Side-chain chemistry of a minibinder for a DUF2019 domain-containing protein

A surface that mixes oily and charged side chains poses a chemical problem: a binder must cover the former while compensating any polar group it takes away from water. The target here, a DUF2019 domain-containing protein from Bacillales, offered such a site, built from helices and loops. All structures and binding effects below were predicted by computation, and none was measured.

Target sequence: MEINNLVENCIKSAIEFGVATYEAGESARKRNHLYDKNFKNFKTLKSLGSKGIDELEKLLEHSSDYVKYSAATHLLSVKEEKAKMVLNRLVSKPKGFGFNVDMLIIEWDQGNLREYLG

Starting binder, 74 residues: MPERAEEVIREFGHLVKRPAKDLSEAKKKLLDRYAARAIPYLAREAEGMSESDFKESVSSYAFVIYDFLNLFRR

Backbone model:
């Protein structure tokens, strides 16, 4: 798969999951499915090494807060300071999204997410 | 609207704990901490939302709490 197609899939899946979860109130089963799809997409992009990390860094400047969130989440292990700068700007967002970001930062700082995101 | 927000926030705490039947004691403690952490967010939103929009928002907070609980062992 070409890297530009993978990046586009990451953008689409992040928005789809974010909208389903924080705006549309979709079922738990659908939200979990979309969560898994998005997580796999970003993990795959990250697995490409430096090229993937560079693309994740570009996504930190995307117009969608959901894309920024996913990119920053997957950059925590390799670009912690840059990722946290983006995440800290999202903690004020409403409807559970900012709370999710707050919880992510807390659990990362406690060392609880290293295996999951590392 | 403060009295109403306080009532709904108390009910949020009870609703989040009702499905906790299979949780370990460690996860029950995490649930209590996460629910307490959500309260300031819910309080701010209650001031700016209709009752029906707020109740929909509450489900997003419950989802977040259980999403994090599920990242840890059962």
């Amino acid at each position: 798969m070409e890297i530009n197609n993978l990046v586009e899939n990451c953008i689409k899946s992040a928005i789809e999951f974010g909208v389903a979860t924080y705006e549309a109130g979709e079922s738990a089963r659908k939200r979990n499915h979309l969560y898994d799809k998005n997580f796999k997409n970003f993990k795959t992009l990250k697995s490409l090494g430096s090229k993937g990390i560079d693309e994740l860094e570009k996504l930190l400047e995307h117009s969608s807060d959901y894309v920024k969130y996913s990119a920053a989440t997957h950059l925590l292990s390799v670009k912690e300071e840059k990722a946290k700068m983006v995440l800290n700007r999202l903690v004020s967002k409403p409807k559970g999204f900012g709370f999710n970001v707050d919880m992510l930062i807390i659990e990362w700082d406690q060392g609880n997410l290293r295996e999951y995101l590392g | 609207m403060p009295e109403r927000a306080e009532e709904v926030i108390r009910e949020f705490g009870h609703l989040v704990k009702r499905p906790a039947k299979d949780l370990s004691e460690a996860k029950k403690k995490l649930l209590d901490r996460y629910a307490a952490r959500a309260i300031p967010y819910l309080a701010r939103e209650a001031e700016g939302m209709s009752e029906s929009d707020f109740k929909e928002s509450v489900s997003s907070y419950a989802f977040v709490i259980y999403d994090f609980l599920n990242l840890f062992r059962r």

The binder faced the target with its second and third helices. Each mutant was made from, and compared with, the baseline, meaning the best design up to that point. Mutations always refer to the binder.

1. A38Y seemed to diminish predicted affinity greatly. In helix 2, the methyl group of A38 had rested against the target's F99. With tyrosine there, the binder could not be placed reliably, which suggested too little room for a ring.

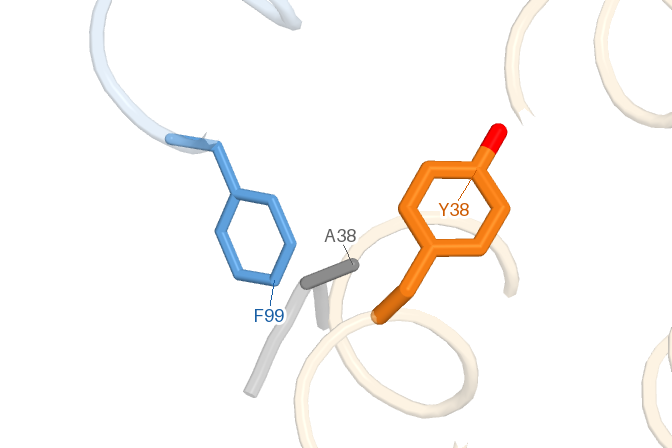
A38Y beside target F99, with the old side chain gray, the new one orange and target residues blue. Only one of the repeated predictions is pictured each time, with dashes for its possible hydrogen bonds; the description keeps to bonds found in a majority of the models.

2. Given E45K and L71Q, the model expected much weaker binding, and no dependable complex emerged. E45 in helix 2 had touched target P94 and hydrogen-bonded to the K95 backbone, while L71 in helix 3 had leaned on target Y116. A lysine near K95 may have been repelled, but the two mutations were not separated.

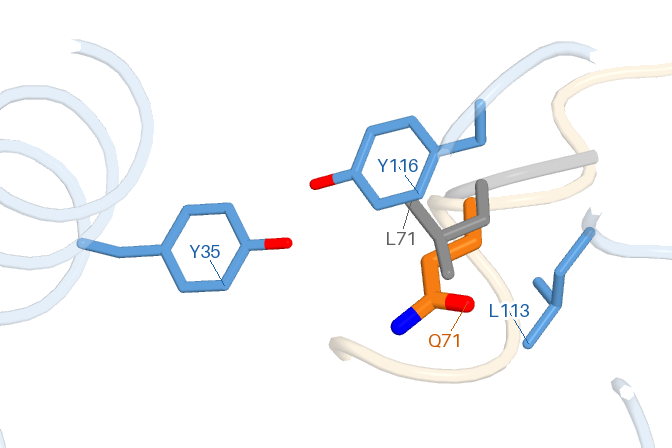
L71Q, laid onto the baseline's pose, near target Y35, L113 and Y116.

3. The helix 3 mutation L71R strengthened predicted binding. The arginine left target Y116, lay against Y35 and hydrogen-bonded to N32, probably helped by a long stem that ends in hydrogen-bond donors. In the following loop, binder F72 moved from target N112 to L113 and Y116, and binder R73 formed a salt bridge with E107. This mutant became the baseline.

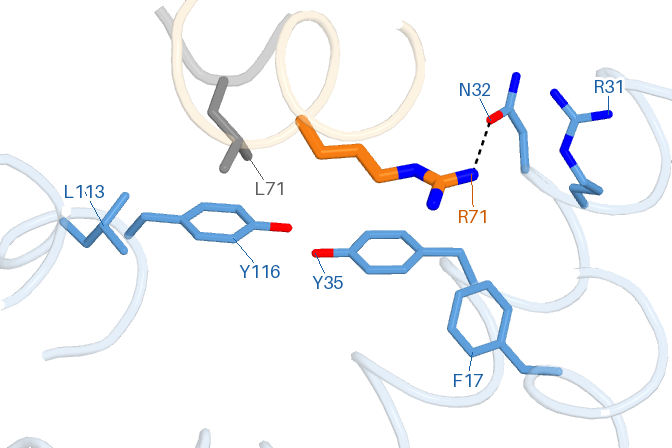
L71R among target R31, N32, Y35 and Y116.

4. In the presence of A38R and V64I, modelled binding appeared greatly diminished, and the binder's position became uncertain. V64 in helix 3 had sat among target Y22, F99 and N100. Both mutations added bulk near F99, and the first mutant made crowding at position 38 the likelier explanation.

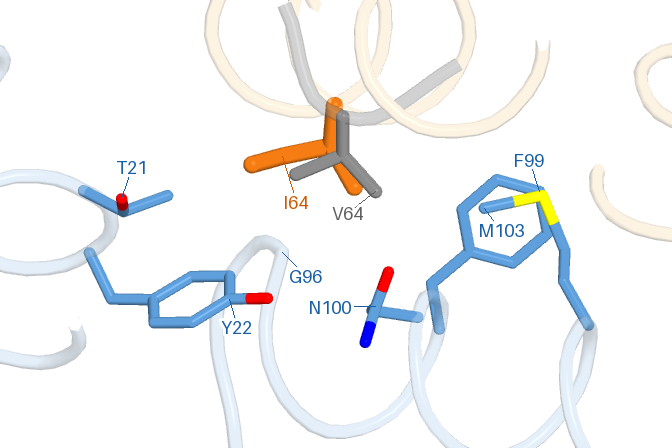
V64I among target Y22, F99 and N100.

5. Y41M, R71G and R73Q together seemed to lower predicted affinity sharply, leaving no trustworthy arrangement. Y41 in helix 2 had covered target G98 and F99 and hydrogen-bonded to D102 and the V91 backbone. Its hydroxyl, the R71 side chain and the charge that paired R73 with target E107 all went at once, so no single loss could be blamed.

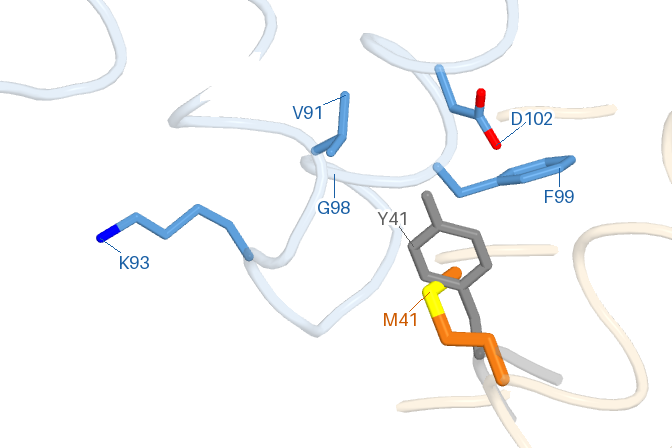
Y41M, laid onto the baseline's pose, near target V91, G98, F99 and D102.

6. Given Y41S alone, the model expected weaker binding. Serine kept a hydroxyl but was apparently too short to reach the tyrosine's partners, and it made no lasting contact. Binder Y61 also lost its hydrogen bond to the target's G96 backbone. A new salt bridge from binder D53 to target K95 did not compensate in this setting.

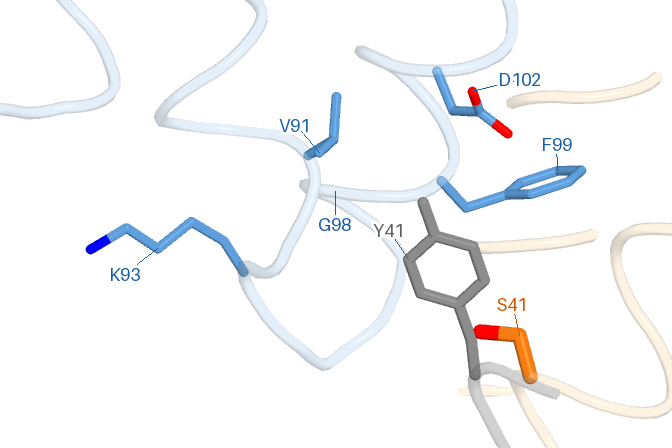
Y41S near target V91, G98, F99 and D102.

7. The triple mutation Y34H, Y41S and R71W greatly weakened predicted binding. In helix 2, H34 preserved the tyrosine's contact with target M103 and hydrogen bond to E107, but S41 again held nothing. W71 touched target Y35 without bonding to N32, and binder R73 let go of E107. The drop exceeded that for Y41S alone, suggesting a further cost from one or both of the other mutations.

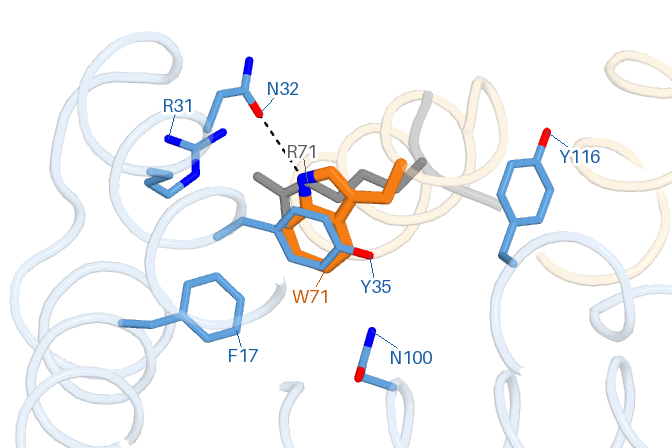
R71W among target R31, N32, Y35 and Y116.

8. In the presence of Y41L, V64I and R71L, computed binding appeared much reduced. L41 still touched target F99 but had no hydroxyl for hydrogen bonding. I64 exchanged F99 for G96, and L71 met Y35 and L113 but lost the bond to N32. Nonpolar contact apparently could not replace the polar links. A complex did form with I64, however, which supported suspicion of A38R in mutant 4.

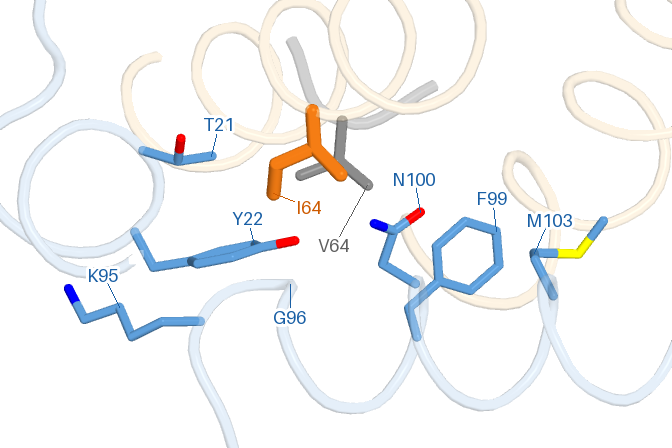
V64I among target Y22, G96, F99 and N100.

9. A38E with F72N seemed to cut predicted affinity severely, and the binder found no well-defined placement. Glutamate put a larger, charged group beside target F99, while asparagine removed the ring that had lain across target L104, L113 and Y116. Either mutation could have been responsible.

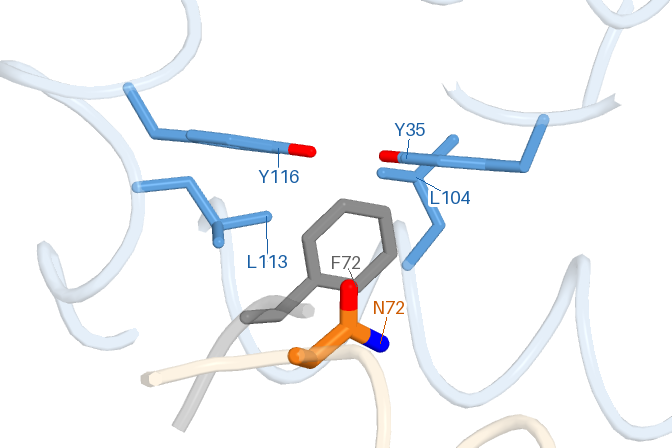
F72N near target L104, L113 and Y116.

10. Given F68R and R71L, the model expected diminished binding. F68 in helix 3 had covered target M103, L104 and E107. Arginine kept the first two and hydrogen-bonded to Y69 and N100, but burying its charge may have been costly. L71 returned to target Y116 and gave up N32, undoing the earlier gain, so the effect of F68R itself remained unclear.

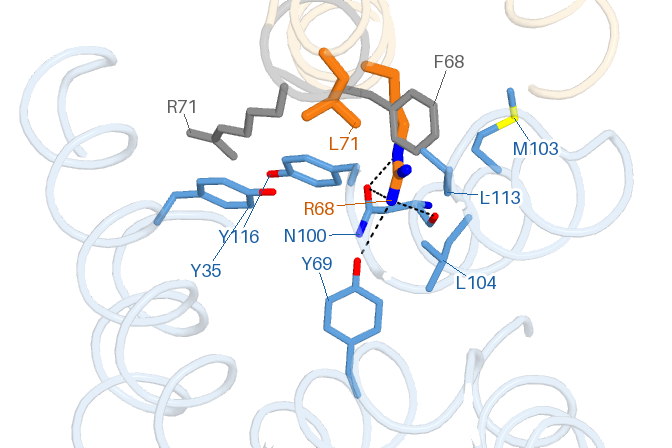
F68R and R71L among target Y35, Y69, N100, M103, L104 and Y116.

11. The helix 2 mutation Y34F left predicted binding about as it was. The ring stayed against target M103 and E107 but lost its hydrogen bond to E107, which gained a salt bridge from binder R33. The hydroxyl thus looked dispensable, perhaps because another partner was available. The baseline kept Y34.

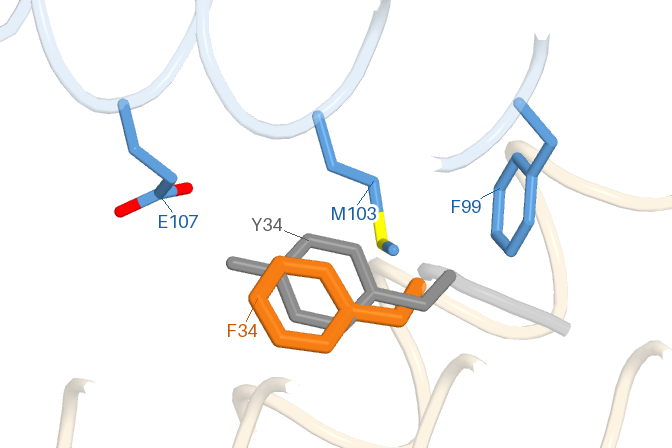
Y34F beside target F99, M103 and E107.

12. In the presence of Y34N, R37H and Y61H, modelled binding appeared far weaker. N34 retained only target M103. H37, in helix 2, kept I106 but lost the arginine's contact with F99 and salt bridge to D102. H61, in helix 3, stayed near G96 and F99 but lost K95 and the bond to the G96 backbone. Shorter reach plausibly mattered, though each mutation's share was unknown.

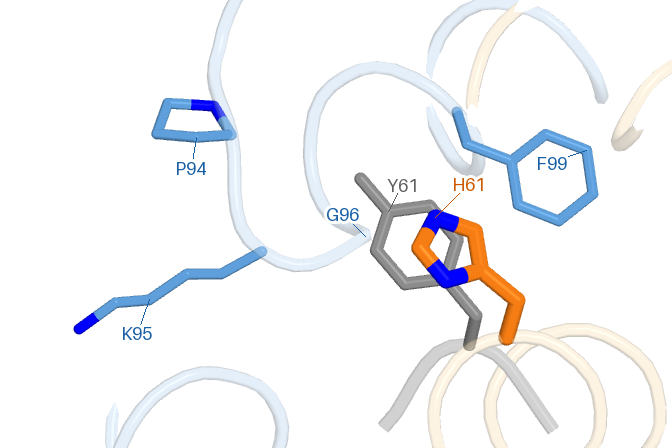
Y61H beside target K95, G96 and F99.

13. S60Q with F63D seemed to enhance predicted affinity. On helix 3, S60 had only grazed target T21 and K95, whereas the longer glutamine hydrogen-bonded to both backbones. F63 had rested on target R31, and aspartate added a salt bridge to that contact. Either could explain the gain, which came although binder Y41 lost its bond to D102. Both mutations entered the baseline.

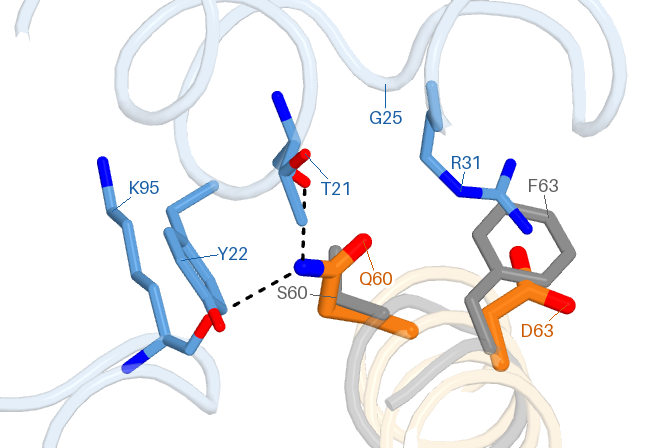
F63D and S60Q near target T21, R31 and K95.

14. Given D67V, the model expected much poorer binding. D67, one helical turn from D63, had also formed a salt bridge with target R31, while valine made no persistent contact. Binder D63 lost its close fit against R31, and Q60 its bond to the target's K95 backbone. The acid therefore seemed to steady this stretch of helix as well as pair a charge.

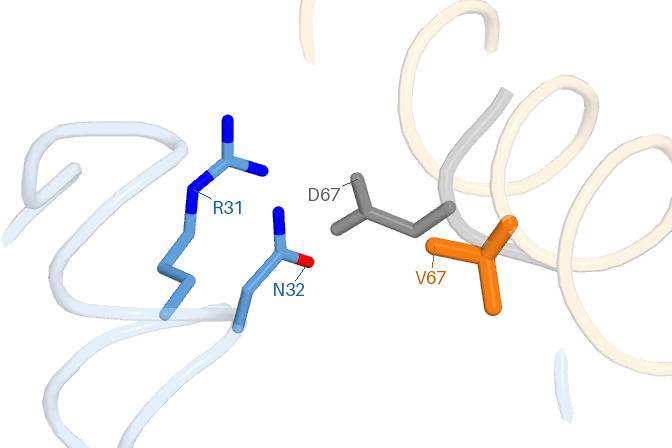
D67V near target R31 and N32.

15. The triple mutation L15A, I65L and F72R strengthened predicted binding, and all three were carried forward. Position 15, in helix 1, had no stable contact before or after. L65 in helix 3 touched target F99 as isoleucine had, and R72 lay on L113 and Y116 as phenylalanine had. Binder Y41 gained a bond to the target's G98 backbone, while R71 came close to the like charge of R31. These contacts did not clearly explain the gain.

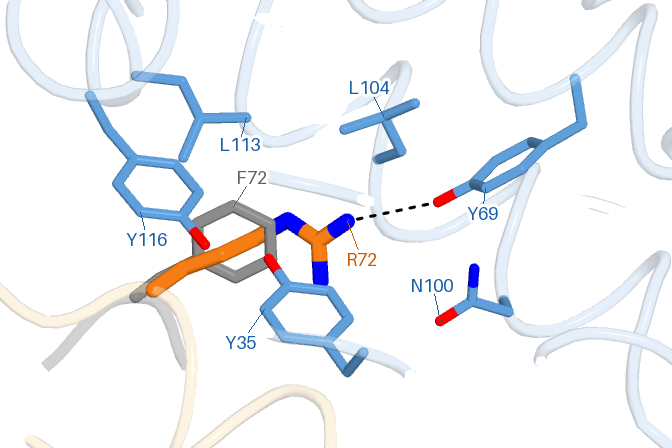
F72R among target Y35, L104, L113 and Y116.

16. In the presence of R33K and Y41S, computed binding appeared essentially unaffected, and the baseline stood. Serine again lost the tyrosine's contacts, and binder Y61 its bond to target G96. In helix 2, however, R33 had merely brushed target Q110, whereas K33 hydrogen-bonded to it and formed a salt bridge with E107. That may have offset the loss, or this baseline may have relied less on Y41.

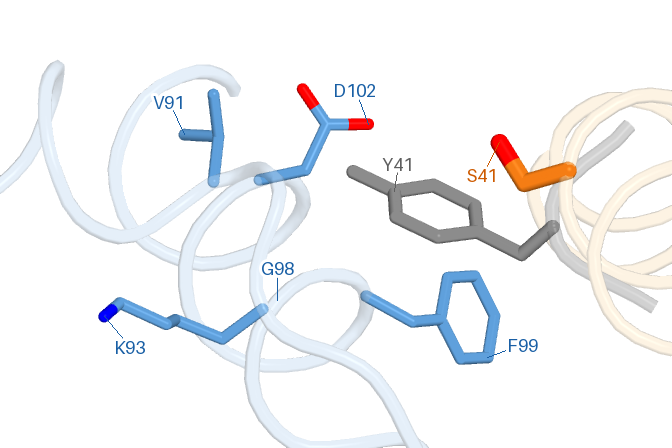
Y41S near target V91, G98, F99 and D102.

17. E25A, A38G and M49W together seemed to diminish predicted affinity greatly, and no convincing complex was found. Neither E25 in helix 2 nor M49 in a loop had held the target consistently. Glycine removed the methyl group facing target F99 and could have loosened the helix, although the bulky tryptophan might also have interfered.

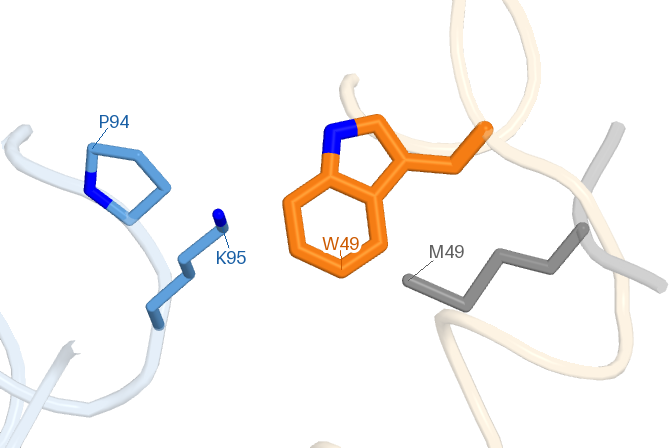
M49W, laid onto the baseline's pose, near target P94 and K95.

The best design was mutant 15, which carried L15A, S60Q, F63D, I65L, L71R and F72R. It was predicted to bind far better than the starting binder, with a confidently modelled interface.

Final binder: MPERAEEVIREFGHAVKRPAKDLSEAKKKLLDRYAARAIPYLAREAEGMSESDFKESVSQYADVLYDFLNRRRR

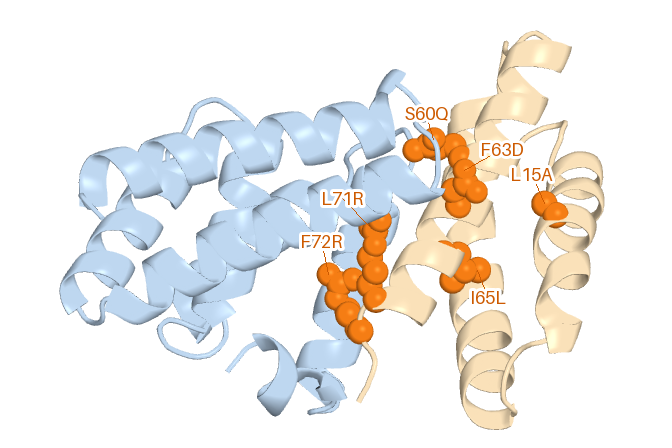
The final complex, with the target pale blue, the binder pale orange and side chains that differ from the start as orange spheres.

The predictions favored a nonpolar center around target F99, M103 and L104, covered by binder A38, Y61, V64, L65 and F68. Alanine looked best at position 38: tyrosine alone was very damaging, and arginine, glutamate and glycine each appeared in mutants that fared as badly. Position 34 accepted either tyrosine or phenylalanine against target M103.

Around that center, the predictions favored side chains able to reach polar partners. These were binder Y41 and Q60 for exposed target backbone, R71 for target N32 and Y35, and acids at 63 and 67 for target R31. Binder R37 paired with target D102 and E45 bonded to the K95 backbone, though neither was tested alone. At position 72, phenylalanine and arginine could both cover target L113 and Y116. The changes to avoid, by these predictions, were bulk at 38, loss of the acid at 67, and shortening Y41 without compensating contacts elsewhere.